# A nanobody against a helical patch on glutamate–tRNA ligase

The surface this nanobody covers is a largely helical patch, with exposed hydrophobic side chains in the middle and charged ones around the edge. It belongs to a glutamate–tRNA ligase from Alphaproteobacteria, of which our sequence may be a single domain. Every structure and binding effect here is computed, not measured.

Target sequence: MTPVIEDAAFAAAALELLPETIDADAWSAWTSAVKDKTGAKGKGLFMPLRLILTGQAHGPDMAAMIPLIGRERMIQRLKGETA

Starting nanobody: QVQLQESGGGLVQAGGSLRLSCAGSGRMSGIDVMAWFRQAPGKEREFVSSITMSNGKTVYRDSVKGRFTIARDNAANAVYLQMNSLKPEDTAVYYCAALDYRTIEVYWGQGTQVTVSS

Backbone model:
């Protein structure tokens, strides 16, 4: 699935803030950091990240998926590359 | 395309142990990470632990760290969850999940009930 990036500046900020380890707490910590940096909140925060990481508007909880995707693949998708 | 079958659930006293198994079949070539989730009555399904099949790296939710151990068997396309020092709050249906890293598609087993009596 090709990443969906509607806002390149947002994706770049999210990439910059990506935790070193994508563990059980990674989604919460990462989204909090992105919110603080960009001012995005609610659906304006979570939906863009979901579209980038999955190419889809819906699916399993992001916190459940991103430990499975792995950091390197998340970096690629945040850059707009299919991974 | 991918089928996951859990086993090993049951009734156990608090402080006891159980070992869950998840066997994968079908198009497993795209499955690199497998995970356990659980769902208690009236609650949402939650991530418990994962393991990357290619390198053995694991992830645990804080509440199970030190008590639960996920393990893999690449030849069998299987993962296991050793659950020690069980507590009543661990009572749930435990689901095996697998993520296809090429499509980001996630596959689920049917679940196995774990009941911890006090």
């Amino acid at each position: 699935m090709t990443p969906v990036i509607e806002d390149a500046a947002f994706a770049a900020a999210a990439l910059e803030l990506l935790p070193e380890t994508i563990d059980a707490d990674a989604w919460s910590a990462w989204t909090s950091a992105v919110k603080d940096k960009t001012g995005a909140k609610g659906k304006g925060l979570f939906m863009p990240l979901r579209l980038i990481l999955t190419g889809q508007a819906h699916g399993p909880d992001m916190a459940a998926m991103i430990p499975l995707i792995g950091r390197e693949r998340m970096i690629q998708r945040l850059k707009g590359e299919t991974a | 395309q991918v089928q996951l079958q859990e086993s090993g659930g049951g009734l156990v006293q608090a402080g006891g142990s159980l070992r869950l198994s998840c066997a994968g079949s079908g198009r497993m070539s795209g499955i690199d990470v497998m995970a356990w989730f659980r769902q208690a009555p009236g609650k949402e399904r939650e991530f418990v632990s994962s393991i990357t099949m290619s390198n053995g790296k694991t992830v645990y939710r804080d509440s199970v760290k030190g008590r639960f151990t996920i393990a893999r068997d690449n030849a069998a396309n299987a993962v296991y969850l050793q659950m020690n020092s069980l507590k009543p709050e661990d009572t749930a249906v435990y689901y095996c999940a697998a993520l296809d890293y090429r499509t980001i598609e996630v596959y689920w087993g049917q679940g196995t009930q774990v009941t911890v009596s006090s």

At the start, binder V33 and A35 in CDR1 and L99 in CDR3 gather around target L68, while binder L99 and I104 rest against target I69. Framework residues F37 and F47 cover target A64 and P67, and binder Y101 has a backbone hydrogen bond with target R73.

Edits are always in the binder. Each design is compared with its parent, the best design so far.

## Around target L68

Problem: Should V33Y be avoided?

Solution: Yes, predicted binding drops. The parent's CDR1 valine sits against target L68, and tyrosine may be too bulky there. The design has no reliable pose to confirm this, and the starting nanobody remains the parent.

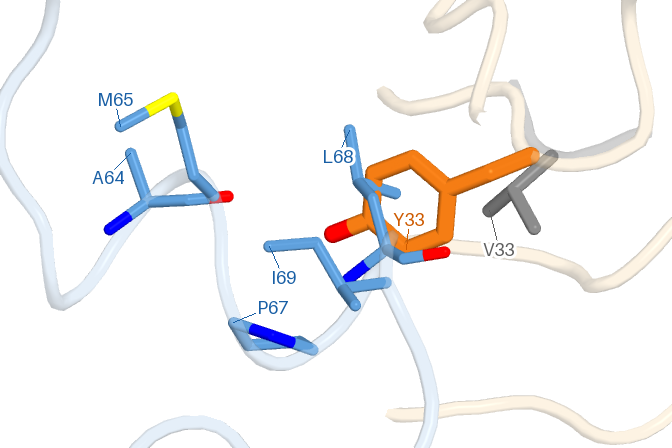
V33Y is laid onto the parent's pose, with the old side chain gray, the new one orange, and target residues including P67 and L68 blue. Each close-up shows one of several predicted models, with close polar atoms joined by dashes; only those that persist from model to model count as bonds in the text.

Problem: Is the design with V33T, A35I and R102L worse at binding than the parent?

Solution: Yes, it is predicted to be worse, and is dropped. Of the two CDR1 side chains on target L68, one becomes polar and the other larger, either of which could spoil the fit. Binder R102 in CDR3 only grazes target M1, and the new contacts are uncertain.

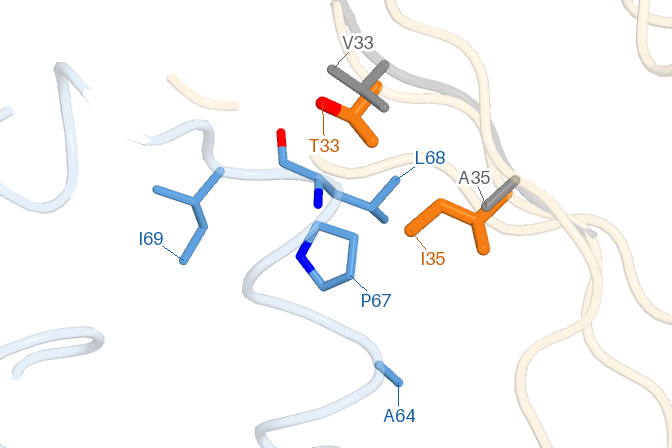
V33T and A35I are laid onto the parent's pose near target L68 and I69.

Problem: What happens to binding when the nanobody carries V33I, I104G and V106I?

Solution: Modelled binding deteriorates, so the parent stays. Glycine removes the CDR3 side chain resting on target I69, a plausible cost. But V33I also adds bulk by target L68, and V106I alters a residue with no stable contact. Without a dependable pose, the cause stays open.

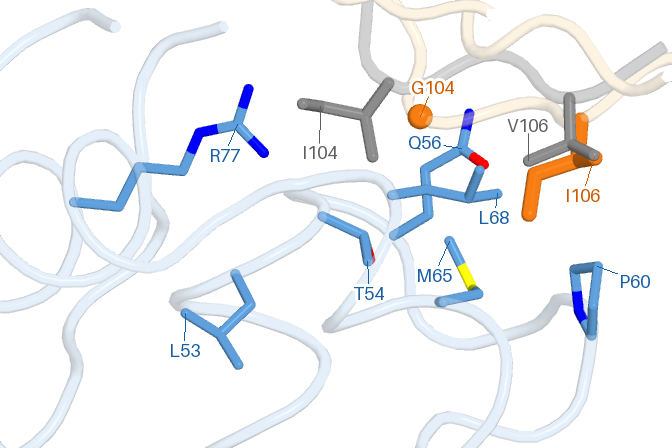
I104G and V106I are shown with target T54, P60, M65 and L68.

Problem: Where does the combination of S50Y, R102F and T103Y belong: stronger binder, weaker binder or no change?

Solution: Weaker binder, by prediction, and it is discarded. In the parent, CDR2's S50 brushes target L68, while in CDR3, R102 brushes target M1 and T103 has no steady partner. Three new rings may be hard to accommodate, though the design cannot be placed confidently.

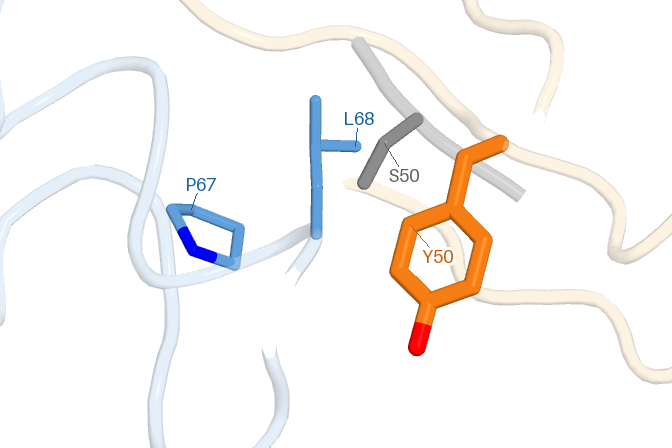
S50Y is shown beside target P67 and L68.

## CDR3 and CDR1 on the hydrophobic patch

Problem: Are L99A, Y101L and I104M together likely to hurt the interaction?

Solution: No, they are predicted to help, and this design becomes the parent. In CDR3, A99 keeps target L68 but lets go of I69. Binder L101 trades a backbone hydrogen bond with target R73 for packing on L68, I69 and R73. Binder M104 keeps target I69 and adds T54 and M65.

The pose shifts too. Binder T103 gains a backbone hydrogen bond with target Q56, binder F47 and V59 leave target A24, and binder D62 moves away from the like charge of target D25. Broader hydrophobic packing may explain the gain, but no single edit can claim it.

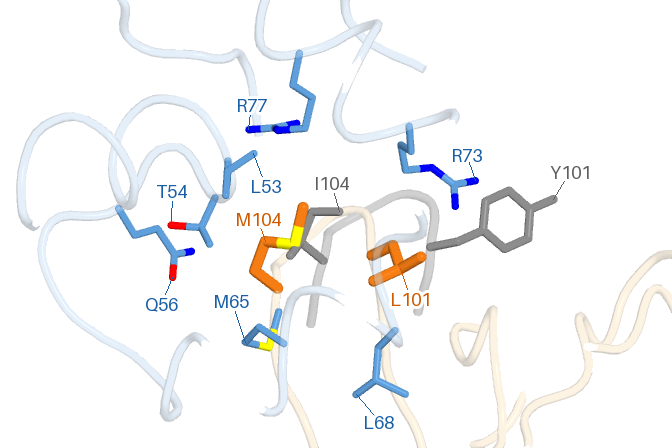
I104M and Y101L are shown with target T54, M65, L68 and R73.

Problem: Imagine the new parent with V33Y, A35S and V106T. How would its affinity compare?

Solution: Predicted affinity is much lower, and the edits are dropped. Binder V106 now lies against target P60, M65 and L68, where threonine's hydroxyl may be unwelcome. The CDR1 edits add bulk and polarity at light contacts with target L68. No trustworthy pose emerges.

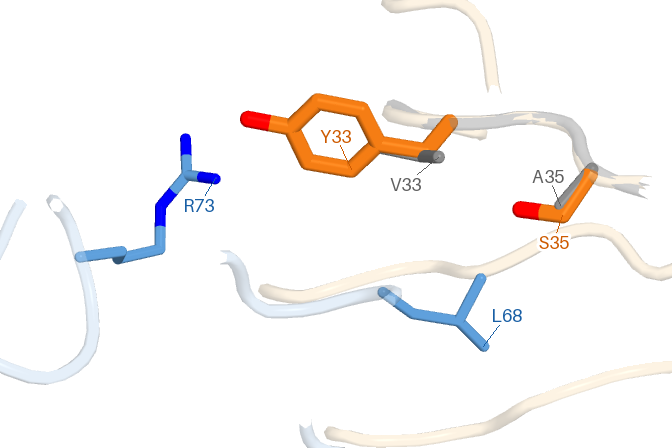
V33Y and A35S are laid onto the parent's pose near target L68 and R73.

Problem: Should A35Y on its own be avoided?

Solution: Yes, computed binding falls sharply, so alanine stays. Binder A35 only skims target L68, yet with tyrosine the design loses any clear pose. A light contact probably does not mean there is room for a ring.

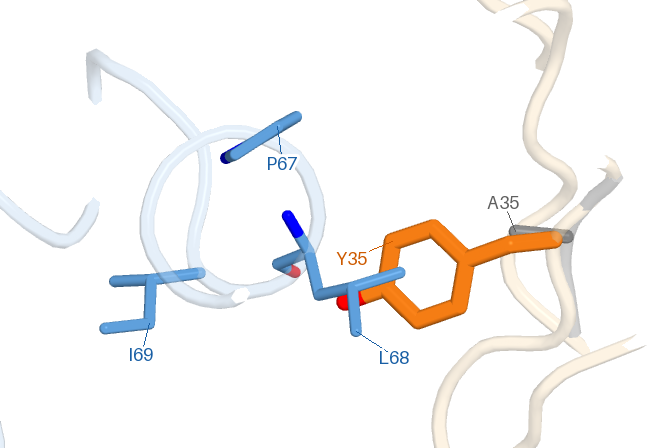
A35Y is laid onto the parent's pose beside target P67, L68 and I69.

## CDR2 and the edges of the patch

Problem: Is the T52E design worse at binding than the parent?

Solution: No, it is predicted to be better, and becomes the parent. The CDR2 threonine has no lasting contact, whereas glutamate forms a salt bridge with target R73. The edit comes alone, so the gain is its own, most likely through that charge pairing.

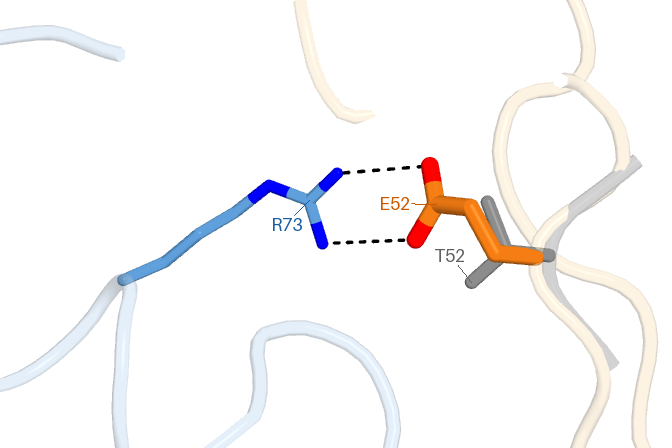
T52E is shown with target R73.

Problem: What happens to binding with K57H, D100E and V106I?

Solution: Modelled binding improves, and all three edits carry forward. In CDR3, isoleucine's extra carbon adds target A64 to the contacts with P60, M65 and L68, while binder position 100 still has no steady partner. In CDR2, K57H gives up a salt bridge with target E72. Binder L101 also loses target L68, and binder R102 loses a backbone hydrogen bond with target M1. Fuller packing at 106 may outweigh these losses, though this design does not isolate it.

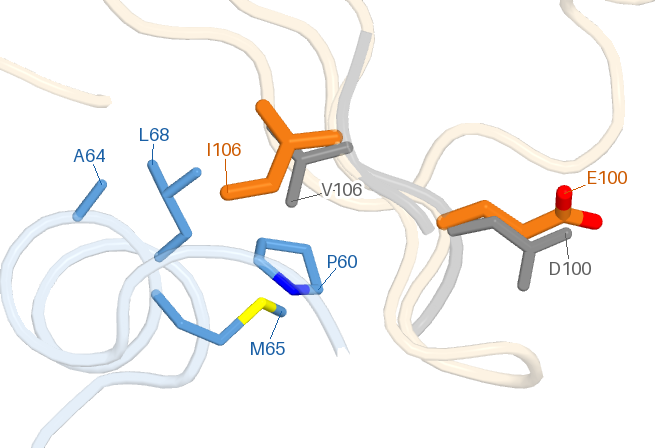
V106I and D100E are shown with target P60, A64, M65 and L68.

Problem: Do R102Y, T103R and I106V make a stronger binder, a weaker one or no change?

Solution: A weaker one, by prediction, so the parent stands. Binder Y102 and R103 turn glancing contacts into backbone hydrogen bonds with target M1 and Q56, respectively, but V106 loses target A64. That fits a preference for isoleucine at 106, although the other edits may have costs too.

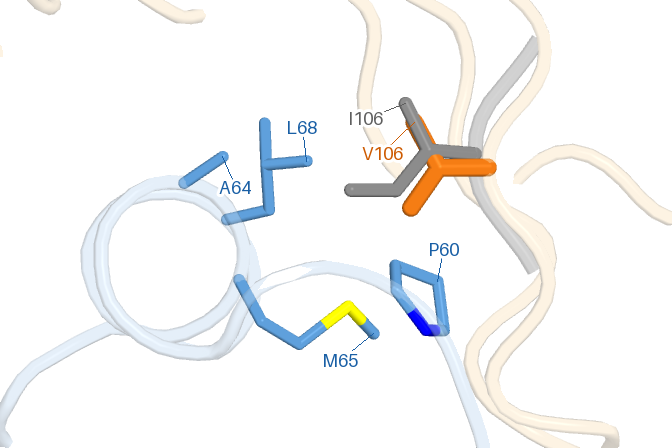
I106V is shown with target P60, A64, M65 and L68.

## Around target I69 and R73

Problem: Are E52Y, L101D and M104V likely to hurt the interaction?

Solution: Yes, the predicted loss is large, and the design is set aside with its pose unresolved. E52Y removes the charge paired with target R73, and L101D puts a charge where leucine meets target I69 and R73. Valine may also be too short to span target T54, M65 and I69 as methionine does.

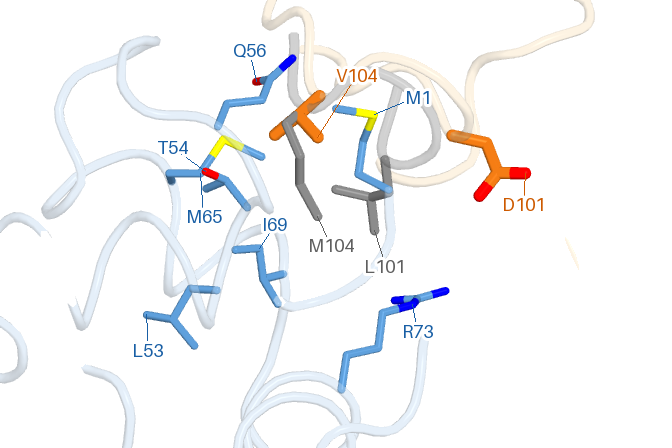
M104V and L101D are laid onto the parent's pose near target T54, M65, I69 and R73.

Problem: Picture the parent changed only by V33S, L101G and T103D. How would its affinity compare?

Solution: Expected affinity is far lower, so the parent is kept. Glycine strips away the side chain on target I69 and R73 and may loosen CDR3. Binder V33 only brushes target L68 and R73, as binder T103 does target Q56, but neither edit can be cleared, and the new pose is uncertain.

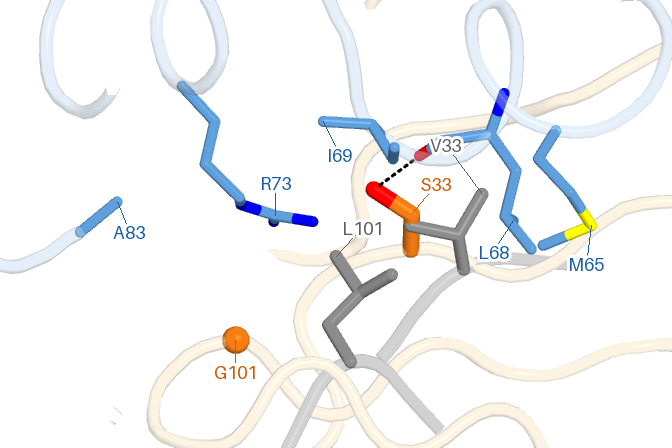
L101G and V33S are shown with target L68, I69 and R73.

Problem: Should the combination of A35G, S50H and L101K be avoided?

Solution: Yes, predicted binding drops steeply, and none is kept. Lysine brings a positive charge to leucine's place against target I69 and R73, and may repel the arginine. The other edits alter faint contacts with target L68 and P67. There is no reliable pose to check this against.

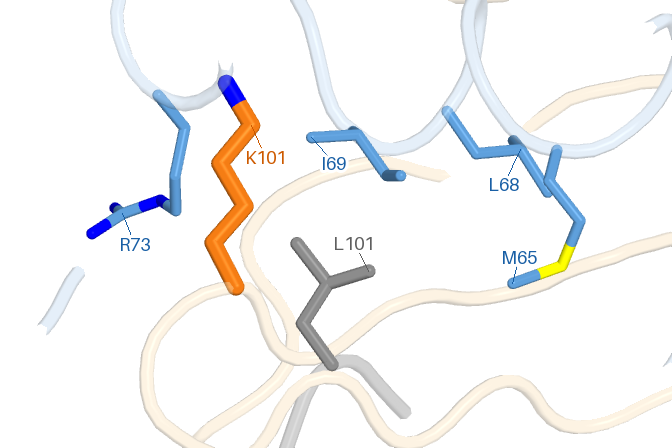
L101K is shown with target I69 and R73.

## From target P60 outward

Problem: Is the design with V33I, A35G and I106D worse at binding than the parent?

Solution: Yes, it is computed to be far worse, finds no convincing pose and is dropped. Aspartate is probably a poor match for target P60, A64, M65 and L68, the nonpolar cluster under binder I106. The CDR1 edits near target L68 may contribute.

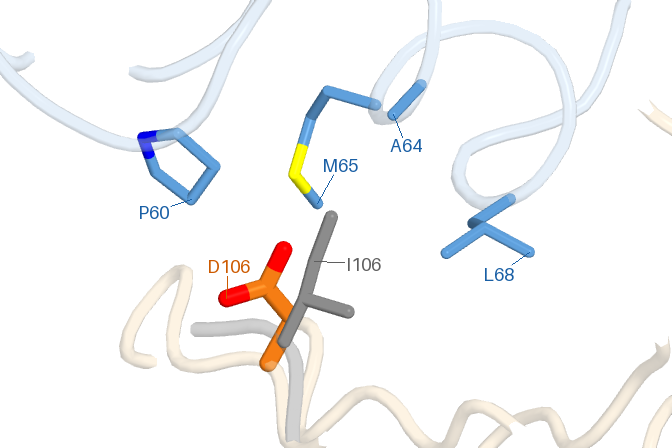
I106D is laid onto the parent's pose among target P60, A64, M65 and L68.

Problem: What happens to binding with V33M, A99W and I106M?

Solution: Modelled binding deteriorates badly, leaving the parent in place. The nanobody sits differently: M33 moves from the fringe of target L68 and R73 to P60 and A64, and W99 meets target M65 instead of L68. Binder M106 keeps target P60 but swaps A64, M65 and L68 for Q56 and G59. Added bulk may force the move.

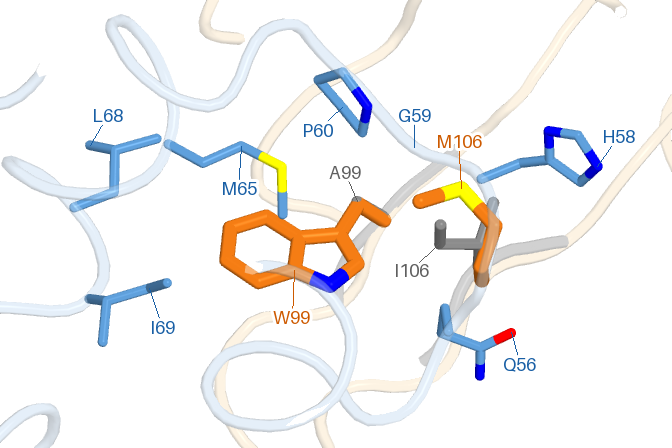
I106M and A99W are shown with the parent laid onto the new pose, near target Q56, G59, P60 and M65.

Problem: Which bin fits M53W: stronger binder, weaker binder or no change?

Solution: Essentially no predicted change, and the parent stays. Neither side chain at this CDR2 position holds a contact with the target, which probably explains the tolerance.

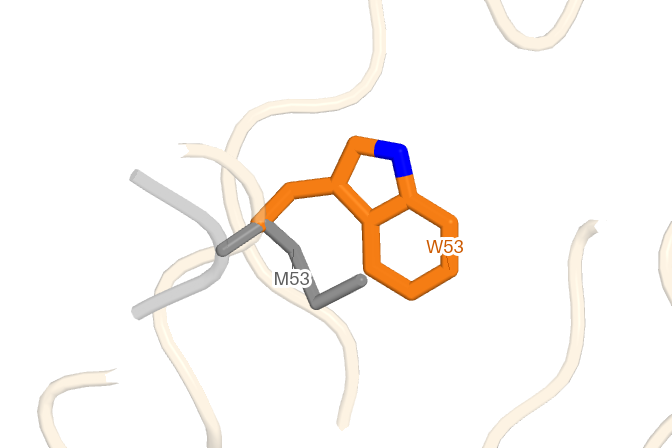
M53W is shown with no target residue close enough to draw.

## What this target wants

The best design carries T52E, K57H, L99A, D100E, Y101L, I104M and V106I. It is predicted to bind far better than the start, with moderate confidence in its modelled interface.

Final sequence: QVQLQESGGGLVQAGGSLRLSCAGSGRMSGIDVMAWFRQAPGKEREFVSSIEMSNGHTVYRDSVKGRFTIARDNAANAVYLQMNSLKPEDTAVYYCAAAELRTMEIYWGQGTQVTVSS

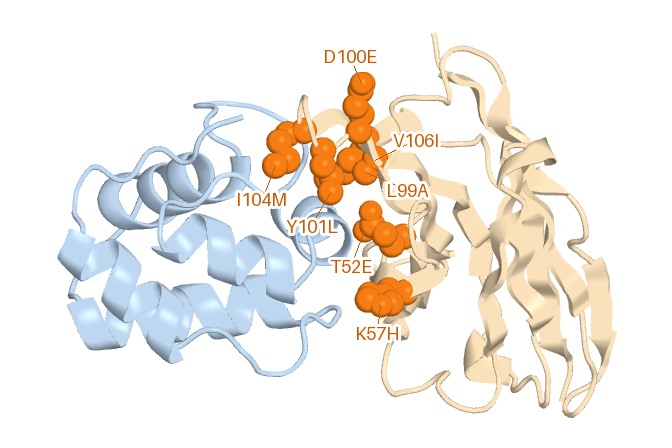
The final complex has the target in pale blue and the binder in pale orange, with side chains that differ from the start as orange spheres.

The predictions favor a nonpolar CDR3 face of well-matched sizes: A99 on target L68, L101 on target I69 and R73, M104 across target T54, M65 and I69, and I106 on target P60, A64, M65 and L68. The framework aromatics F37, F47 and W108, never edited, together cover target A64, P67 and L68. At the edge, an acidic side chain at binder 52 pairs with target R73.

They disfavor a large ring at binder 35 or 33, and every design that replaces V33 fares worse. They also point away from charge or glycine at binder 101, polarity at 106, shorter side chains at 104 and bulky rings at 50 or 99, though those lessons all come from combined edits.